The target was a protein containing a TNase-like domain, a fold named after staphylococcal thermonuclease. Its binding site combined a helical surface with neighbouring loops and strands, and the binder was a nanobody.

Target sequence: MYKYKAKAGKIIDGDTIDVVVDVGFKITVSQRIRLAGINTPETFRRKKNSEEYKRGIAAKNYLKKRLAENKNEITLETAKDPDLYGRYLGTIIVKDSNISLNDELLKKGHATVYKK

Starting nanobody: QVQLQESGGGLVQPGGSLRLSCAASGFTLSNYGMSWVRQAPGEGREWVSGISGGLGLIDYADSVKGRFTIARDNVKNTLYLLMDSLKSDDTAVYYCAKNLFSIGSGFYGLFDSWGQGTQVTVSS

Structure prediction before any mutation:
């Protein structure tokens, strides 16, 4: 498990974000992070008035709000290896919370548990 | 070998109560984050409640807070979910799940072991 300071960028959906990771020595790495252990409802190619789309947008908006409240500054915990789809899994933590945003999404009902 | 066995499910009227049990073997339950997770037909697995390893910090999903109580009995190595004021929306298979890690915040997700589940049905 590795911990980095990072800054969140584009929010792809409720469980996927782009981050800029500070790896020290004035070096940053851009990475797309999948939030570990959770799923959020799919929005891609869904009717915009469907319940699935509405729940997916709510999850994305919750994540966007929480990140913005913390100036998009995060602590990123990540594993060495990407998932089955070549994405890096991560847990994101913001300063104003004792639990990860992954866990906030579960607690708030925006996400479901991902069973590997 | 880690094993989790849920029991205590059944049919209950709205407003009723049930106590679910999860008997654990092959590990010391109090050393790990433990959770209840439920799945209604056609839905994803919803996290319901968890208790952390060690200190026993407890949390609940917003949908059940104030109605459900998680507890553990370290002597019997058993996890409980006391469910009150049950609603039709609580109808689901309830699973006991062991967190992969025992450290602090690790009871919401990242489960490495699951029970077979016990059915709870709330209908009038």
């Amino acid at each position: 498990m590795y911990k980095y300071k990072a800054k969140a960028g584009k929010i792809i959906d409720g469980d996927t974000i782009d981050v800029v990771v500070d790896v020290g020595f004035k070096i940053t790495v851009s990475q797309r992070i999948r939030l570990a252990g959770i799923n959020t409802p799919e929005t891609f190619r869904r009717k915009k008035n469907s319940e699935e789309y509405k729940r997916g947008i709510a999850a994305k908006n919750y994540l966007k709000k929480r990140l913005a409240e913390n100036k998009n500054e995060i602590t990123l915990e990540t594993a060495k290896d990407p998932d089955l789809y070549g994405r890096y899994l991560g847990t994101i933590i913001v300063k104003d919370s004792n639990i990860s945003l992954n866990d906030e999404l579960l607690k708030k009902g925006h996400a479901t548990v991902y069973k590997k | 070998q880690v094993q989790l066995q849920e029991s205590g499910g059944g049919l209950v009227q709205p407003g009723g109560s049930l106590r679910l049990s999860c008997a654990a073997s092959g590990f010391t339950l109090s050393n790990y984050g433990m959770s209840w997770v439920r799945q209604a037909p056609g839905e994803g697995r919803e996290w319901v409640s968890g208790i952390s390893g060690g200190l026993g910090l407890i949390d609940y999903a917003d949908s059940v807070k104030g109605r459900f109580t998680i507890a553990r009995d370290n002597v019997k190595n058993t996890l409980y979910l006391l469910m009150d004021s049950l609603k039709s929306d609580d109808t689901a298979v309830y699973y006991c799940a062991k967190n992969l890690f025992s450290i602090g915040s690790g009871f919401y997700g990242l489960f490495d072991s699951w029970g077979q589940g016990t059915q709870v049905t709330v209908s009038s």

Residues are numbered sequentially along each chain, not by an antibody scheme. All structures and binding outcomes here were computed, and none was measured.

The nanobody's framework supplied much of the starting interface. Its V37, R45 and W114 gathered around target loop residues V113 and K115, while W47 rested on target helix residues L106 and K107. Binder D59 and D62 formed salt bridges with target K107 and K108, respectively. From CDR3, the third variable loop, Y108 lay against target I99 and D103, L110 against target A36 and G37, and F111 against target V113.

## Candidate 1: G106→S

The CDR3 mutation G106→S strengthened predicted binding. Glycine had made no lasting contact, whereas serine grazed target T91, S100 and D103. A small polar side chain may have suited this polar patch, or restrained the loop more than glycine did. This candidate became the current lead.

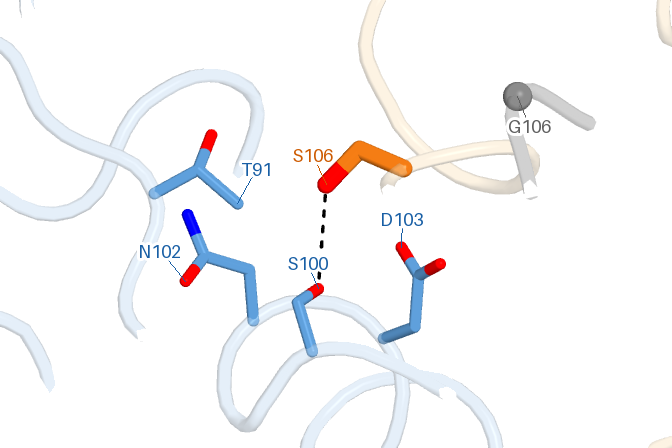
G106→S beside target T91, S100, N102 and D103, with the old residue gray, the new one orange and target residues blue. Only one of the repeated predictions is pictured each time, with dashes for its possible hydrogen bonds; the discussion ignores those that don't recur across predictions.

## Candidate 2: F107→Y

With F107→Y in CDR3, predicted binding was much weaker. Phenylalanine had only brushed target D103, yet the tyrosine variant could not be placed reliably on the target. The added hydroxyl may have been hard to accommodate, but the light original contact did not explain so large a loss.

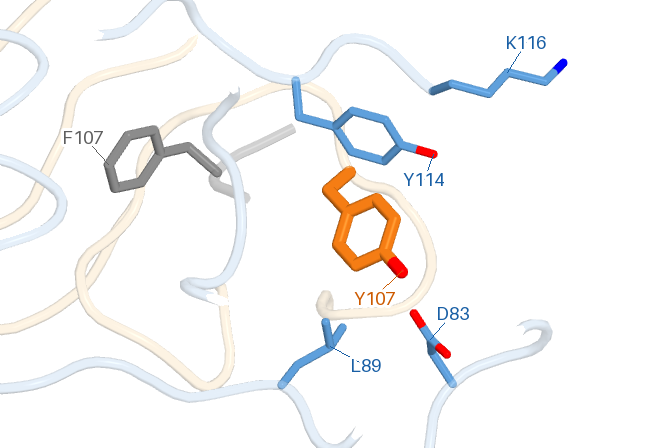
F107→Y with target D83, L89, Y114 and K116, the old binder overlaid on the new pose.

## Candidate 3: F111→V

F111→V, also in CDR3, had a strongly negative predicted effect. The ring had rested against target V113, and with valine the binding arrangement became uncertain. A short side chain that branches next to the backbone probably could not fill the same hydrophobic space.

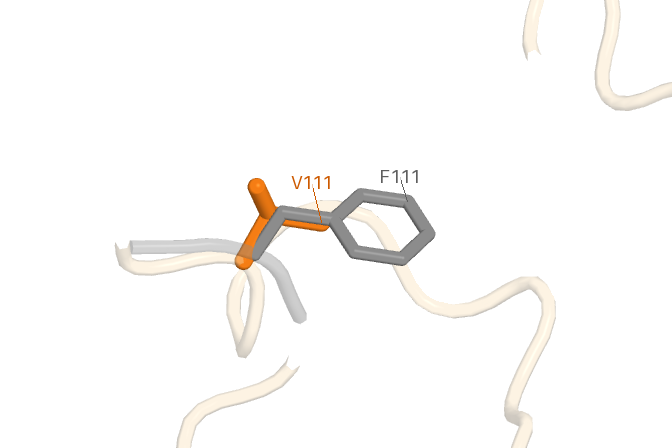
F111→V, with the old binder overlaid on the new pose and no target residue close enough to draw.

## Candidate 4: Y108→Q

The CDR3 mutation Y108→Q made predicted binding far weaker. Tyrosine had covered target I99 and D103, while glutamine gave no dependable model of the complex. Glutamine can form hydrogen bonds but lacks a broad, flat ring, which suggested that packing surface mattered here.

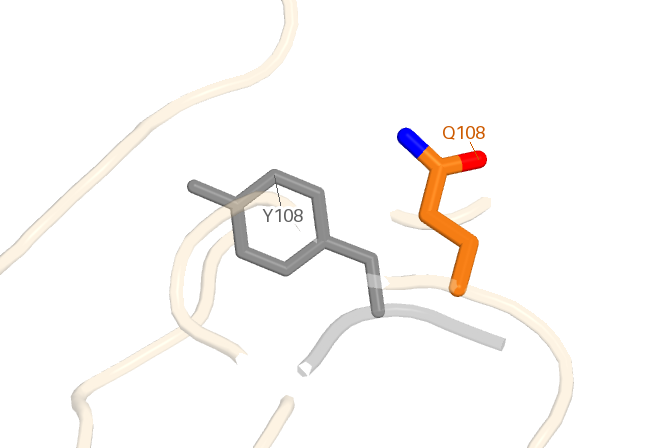
Y108→Q, with the old binder overlaid on the new pose and no target residue within drawing range.

## Candidate 5: G109→R

After G109→R in CDR3, predicted binding fell sharply. Glycine had sat lightly against target G37, D103 and L106, and the arginine variant had no well-defined placement. Arginine could in principle have paired with the acidic target D103, but there may have been no room for it.

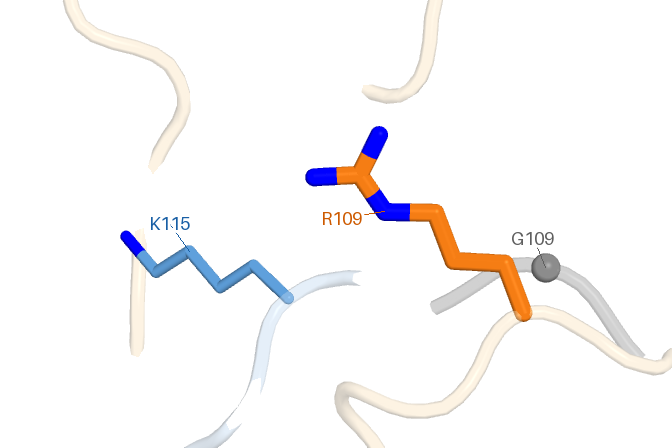
G109→R with target K115, the old binder overlaid on the new pose.

## Candidate 6: G109→E

G109→E introduced the opposite charge, and the predicted effect was again strongly negative. Glycine's close approach to target G37, D103 and L106 gave way to an uncertain complex. Similar losses with both charges pointed to size, backbone shape or the cost of burying any charge.

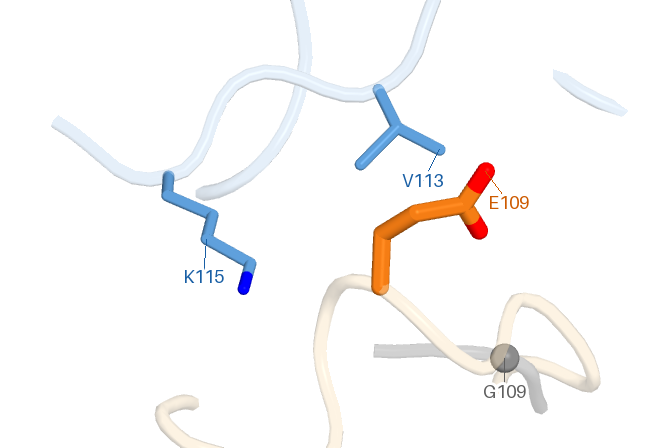
G109→E with target V113 and K115, the old binder overlaid on the new pose.

## Candidate 7: Y108→D

Y108→D left predicted binding much weaker than that of the current lead. No reliable arrangement replaced tyrosine's packing against target I99 and D103. Aspartate offered little nonpolar surface to the isoleucine and may also have repelled the target's own aspartate.

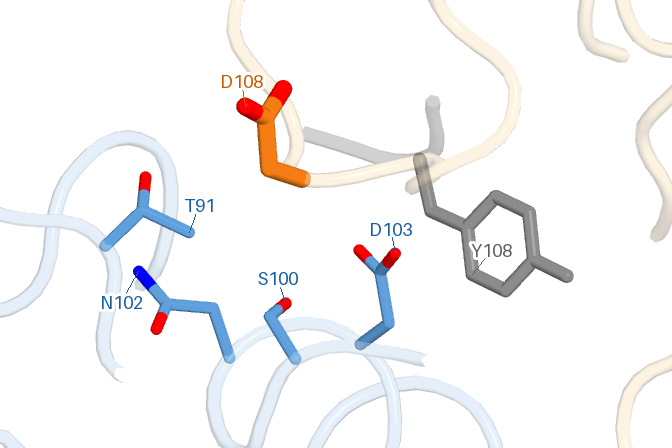
Y108→D with target T91, S100, N102 and D103, the old binder overlaid on the new pose.

## Candidate 8: L110→H

With L110→H in CDR3, predicted binding was essentially unchanged. Leucine had leaned on target loop residues A36 and G37, whereas histidine held no persistent contact. That packing therefore seemed to contribute little, a reminder that a visible contact need not be an important one. The current lead kept leucine.

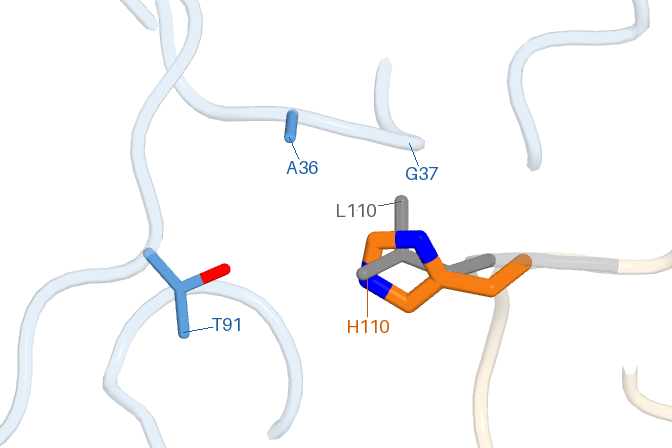
L110→H beside target A36, G37 and T91.

## Candidate 9: Y108→A

The predicted effect of Y108→A was large and negative. Trimming the side chain to a methyl group removed the ring that had met target I99 and D103, and the nanobody's placement became doubtful. Since alanine added neither charge nor bulk, the loss of tyrosine itself was the likeliest cause.

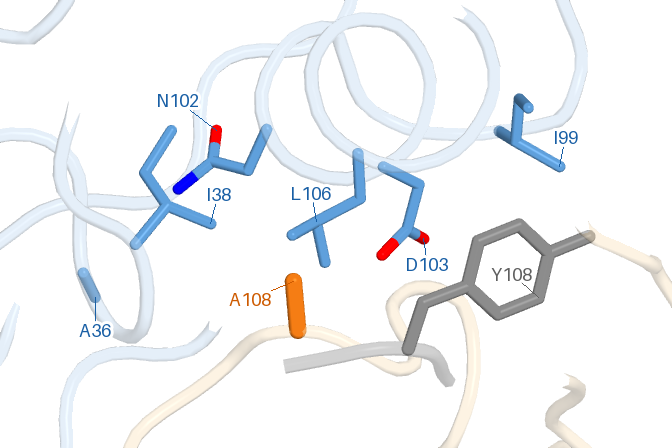
Y108→A among target A36, I38, I99, N102, D103 and L106.

## Candidate 10: G109→L

G109→L greatly weakened predicted binding. Where glycine had skimmed target G37, D103 and L106, leucine yielded no trustworthy complex. Positive, negative and nonpolar replacements had now fared alike, suggesting that the position needed either glycine's small size or its unusual backbone freedom.

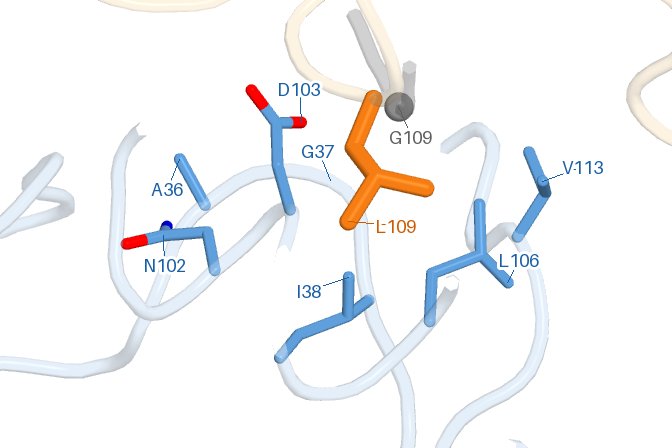
G109→L among target A36, G37, I38, N102, D103, L106 and V113.

## Candidate 11: L29→F, N99→G and Y108→Q

Combining L29→F in CDR1 with N99→G and Y108→Q in CDR3 gave far weaker predicted binding. Of the original residues, only Y108 had consistently engaged the target, at I99 and D103, and the new complex was too uncertain to interpret. Y108→Q had caused a large loss alone, so the other mutations evidently failed to rescue it, though their own effects remained unknown.

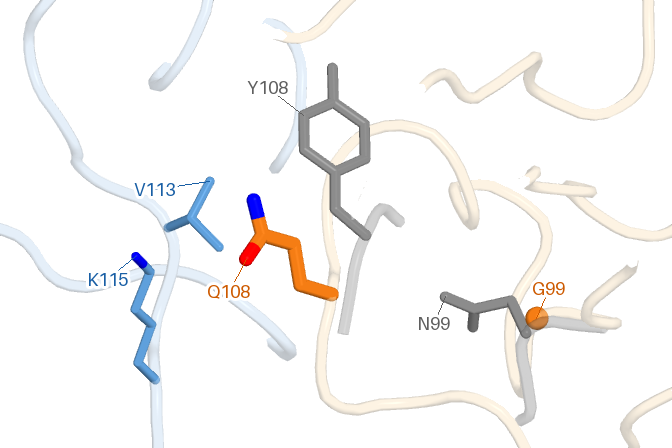
Y108→Q and N99→G with target V113 and K115, the old binder overlaid on the new pose.

## Candidate 12: S106→T, Y108→L and F111→Y

Together, the CDR3 mutations S106→T, Y108→L and F111→Y had a strongly negative predicted effect. Serine had grazed target T91, S100 and D103, tyrosine had covered target I99 and D103, and phenylalanine had met target V113. The variant had no dependable placement. Losing Y108 was a plausible cause, but this candidate could not separate the three changes.

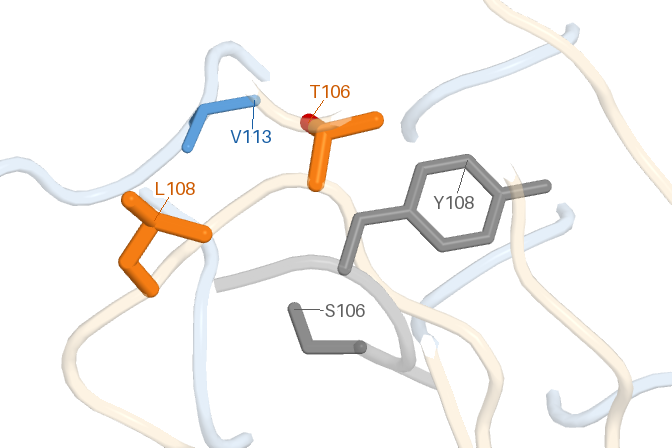
Y108→L and S106→T with target V113, the old binder overlaid on the new pose.

## Candidate 13: S105→R

With S105→R in CDR3, predicted binding was stronger. Serine had brushed target I99, S100 and D103, while arginine found no stable partner, so the contacts did not explain the gain. The current lead now carried R105 alongside S106.

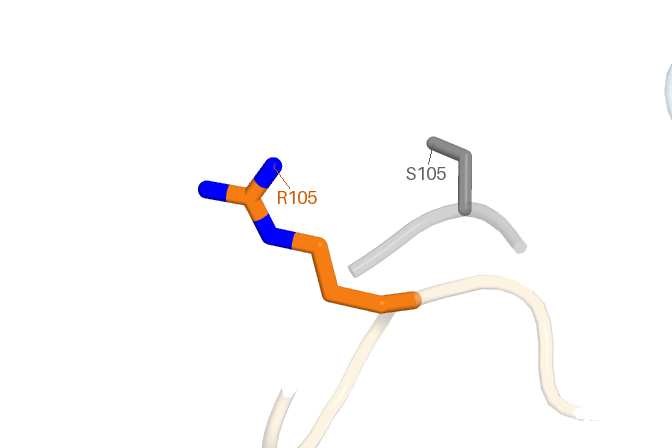
S105→R, with the old binder overlaid on the new pose and no target residue near enough to show.

## Candidate 14: Y108→H

Y108→H made predicted binding much weaker. Histidine lay against target N102 and D103 and made a backbone hydrogen bond with the latter, but it lacked tyrosine's packing against target I99. A smaller, more polar ring was apparently a poor substitute beside that hydrophobic residue.

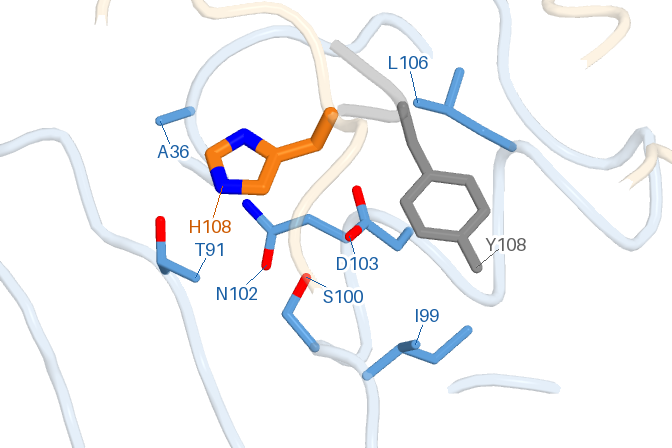
Y108→H among target A36, T91, I99, S100, N102, D103 and L106.

## Candidate 15: D59→E

The CDR2 mutation D59→E had a negative predicted effect. Aspartate had packed against target K107 and formed a salt bridge with it, whereas glutamate made only glancing contact. Elsewhere, binder F101 gained packing with target M1, and binder Y108 lost its packing with target I99. The charge was unchanged, so the extra methylene group probably put the carboxylate in a less useful position.

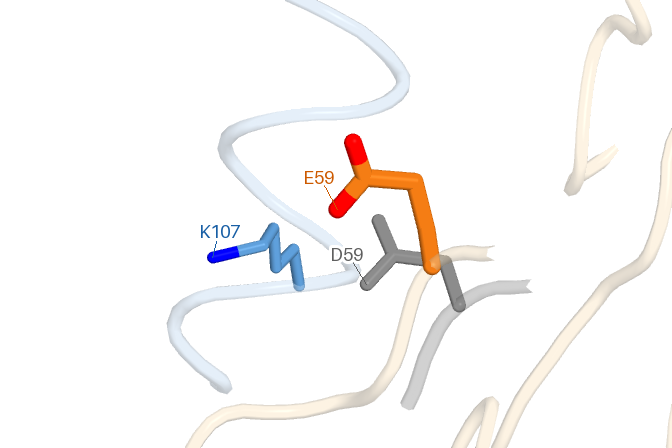
D59→E beside target K107.

## Candidate 16: Y108→L

Tested alone, Y108→L weakened predicted binding greatly. Leucine kept no regular contact where tyrosine had met target I99 and D103, and the nanobody shifted on the target. Hydrophobic character by itself seemed insufficient without tyrosine's reach and shape.

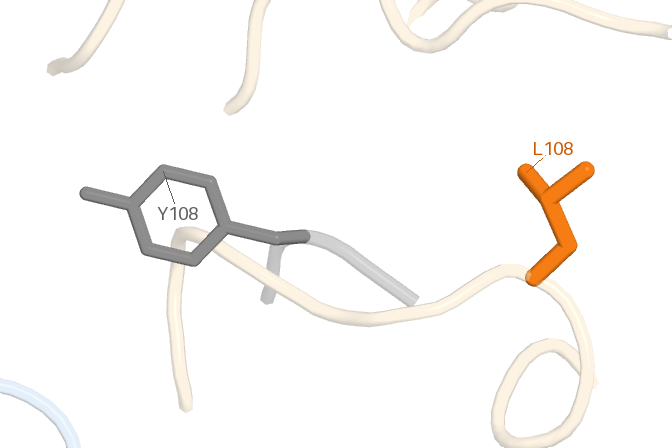
Y108→L, with the old binder overlaid on the new pose and no target residue close enough to draw.

## Candidate 17: S106→T

S106→T on its own left predicted binding about the same. In the current lead, serine only grazed target D103, whereas threonine formed a hydrogen bond to it. Such a bond may merely replace one to water, which could explain the lack of benefit. Serine was retained.

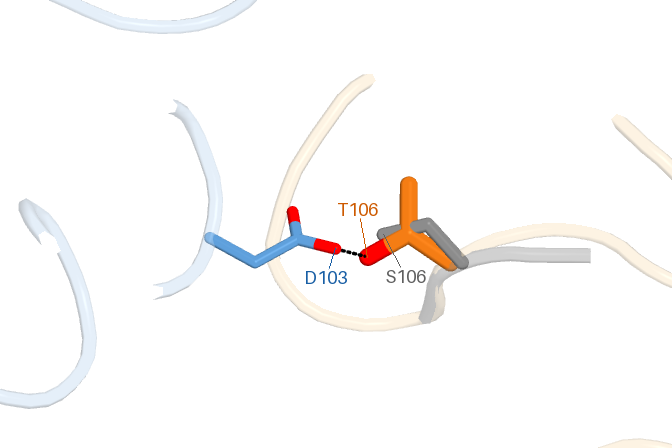
S106→T beside target D103.

## Candidate 18: I103→S, R105→K and F111→L

The CDR3 combination I103→S, R105→K and F111→L had a positive predicted effect. Lysine formed a salt bridge with target strand residue E77, which arginine had not made. Leucine touched target V113 more lightly than phenylalanine had, and binder position 103 had no lasting contact before or after. Binder F101 also came to rest on target M1.

The new charge pair was a plausible contributor, but no mutation was isolated. Leucine reaches farther than valine, which may explain why it was accommodated at position 111 in this combination. All three mutations entered the current lead.

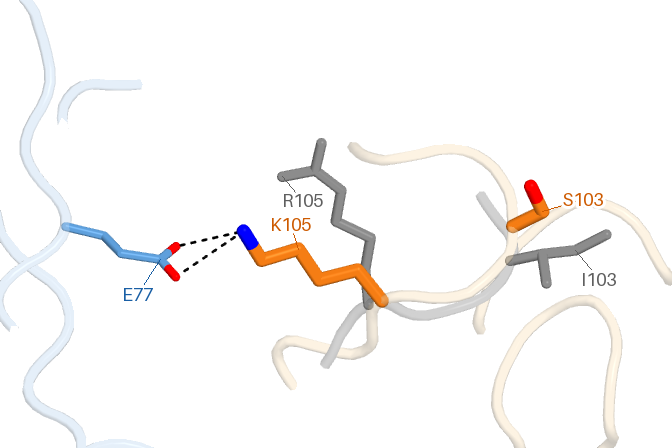
R105→K and I103→S, shown with target E77.

## Candidate 19: G104→R, K105→S and Y108→L

With G104→R, K105→S and Y108→L in CDR3, predicted binding was far weaker. Neither residue at position 104 engaged the target consistently. Serine at 105 exchanged the salt bridge to target E77 for faint contacts with target N98, I99 and S100. Leucine at 108 leaned on target L106, giving up tyrosine's packing with target I99 and D103 and its backbone hydrogen bond with the latter. The result agreed with that of Y108→L alone, though the missing salt bridge may have added to the loss.

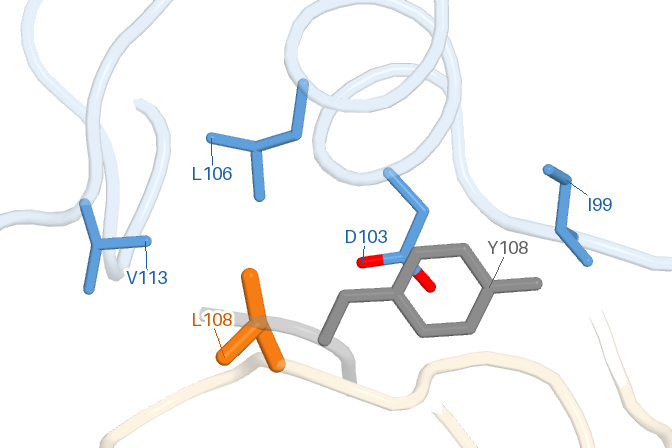
Y108→L among target I99, D103, L106 and V113.

## The best design

Candidate 18 was the best of the series, with much stronger predicted binding than the starting nanobody. It differed from the start by I103→S, S105→K, G106→S and F111→L, all in CDR3.

Final nanobody: QVQLQESGGGLVQPGGSLRLSCAASGFTLSNYGMSWVRQAPGEGREWVSGISGGLGLIDYADSVKGRFTIARDNVKNTLYLLMDSLKSDDTAVYYCAKNLFSSGKSFYGLLDSWGQGTQVTVSS

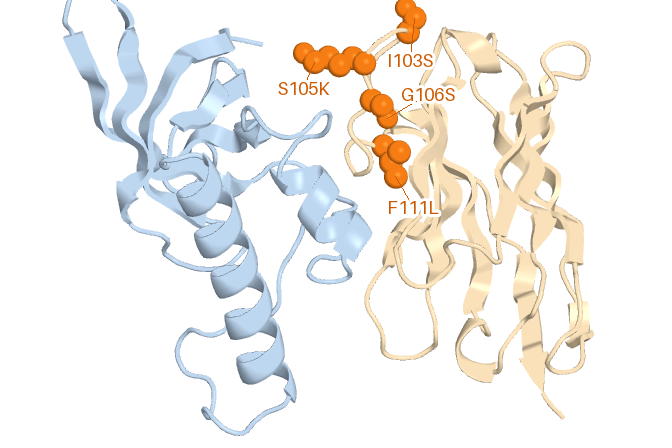
The whole final complex, with the target pale blue, the binder pale orange and side chains that differ from the start as orange spheres.

## What the target wanted from a binder

The predictions most clearly favored keeping binder F107, Y108 and G109. In the final model, F107 rested on target T91, while Y108 covered target I99 and D103. Adding a hydroxyl at 107, replacing Y108 with Q, D, A, H or L, or replacing G109 with R, E or L each caused a large predicted loss, making these the changes to avoid.

Around this core, the favored design placed acidic D59 and D62 against target K107 and K108, with aspartate preferred to glutamate at 59. Its W47 covered target L106 and K107, while V37, R45 and W114 held the target loop at V113 and K115. Binder R45 and D62 also made backbone hydrogen bonds with target V113 and K107, respectively. The framework positions were never varied, so their importance was inferred from contacts alone.

Elsewhere in CDR3, the predictions favored a small hydroxyl-bearing residue at 106 and a hydrophobic residue larger than valine at 111, while 110 accepted either leucine or histidine. Serine at 103, lysine at 105 within reach of target E77, and leucine at 111 were favored as a set.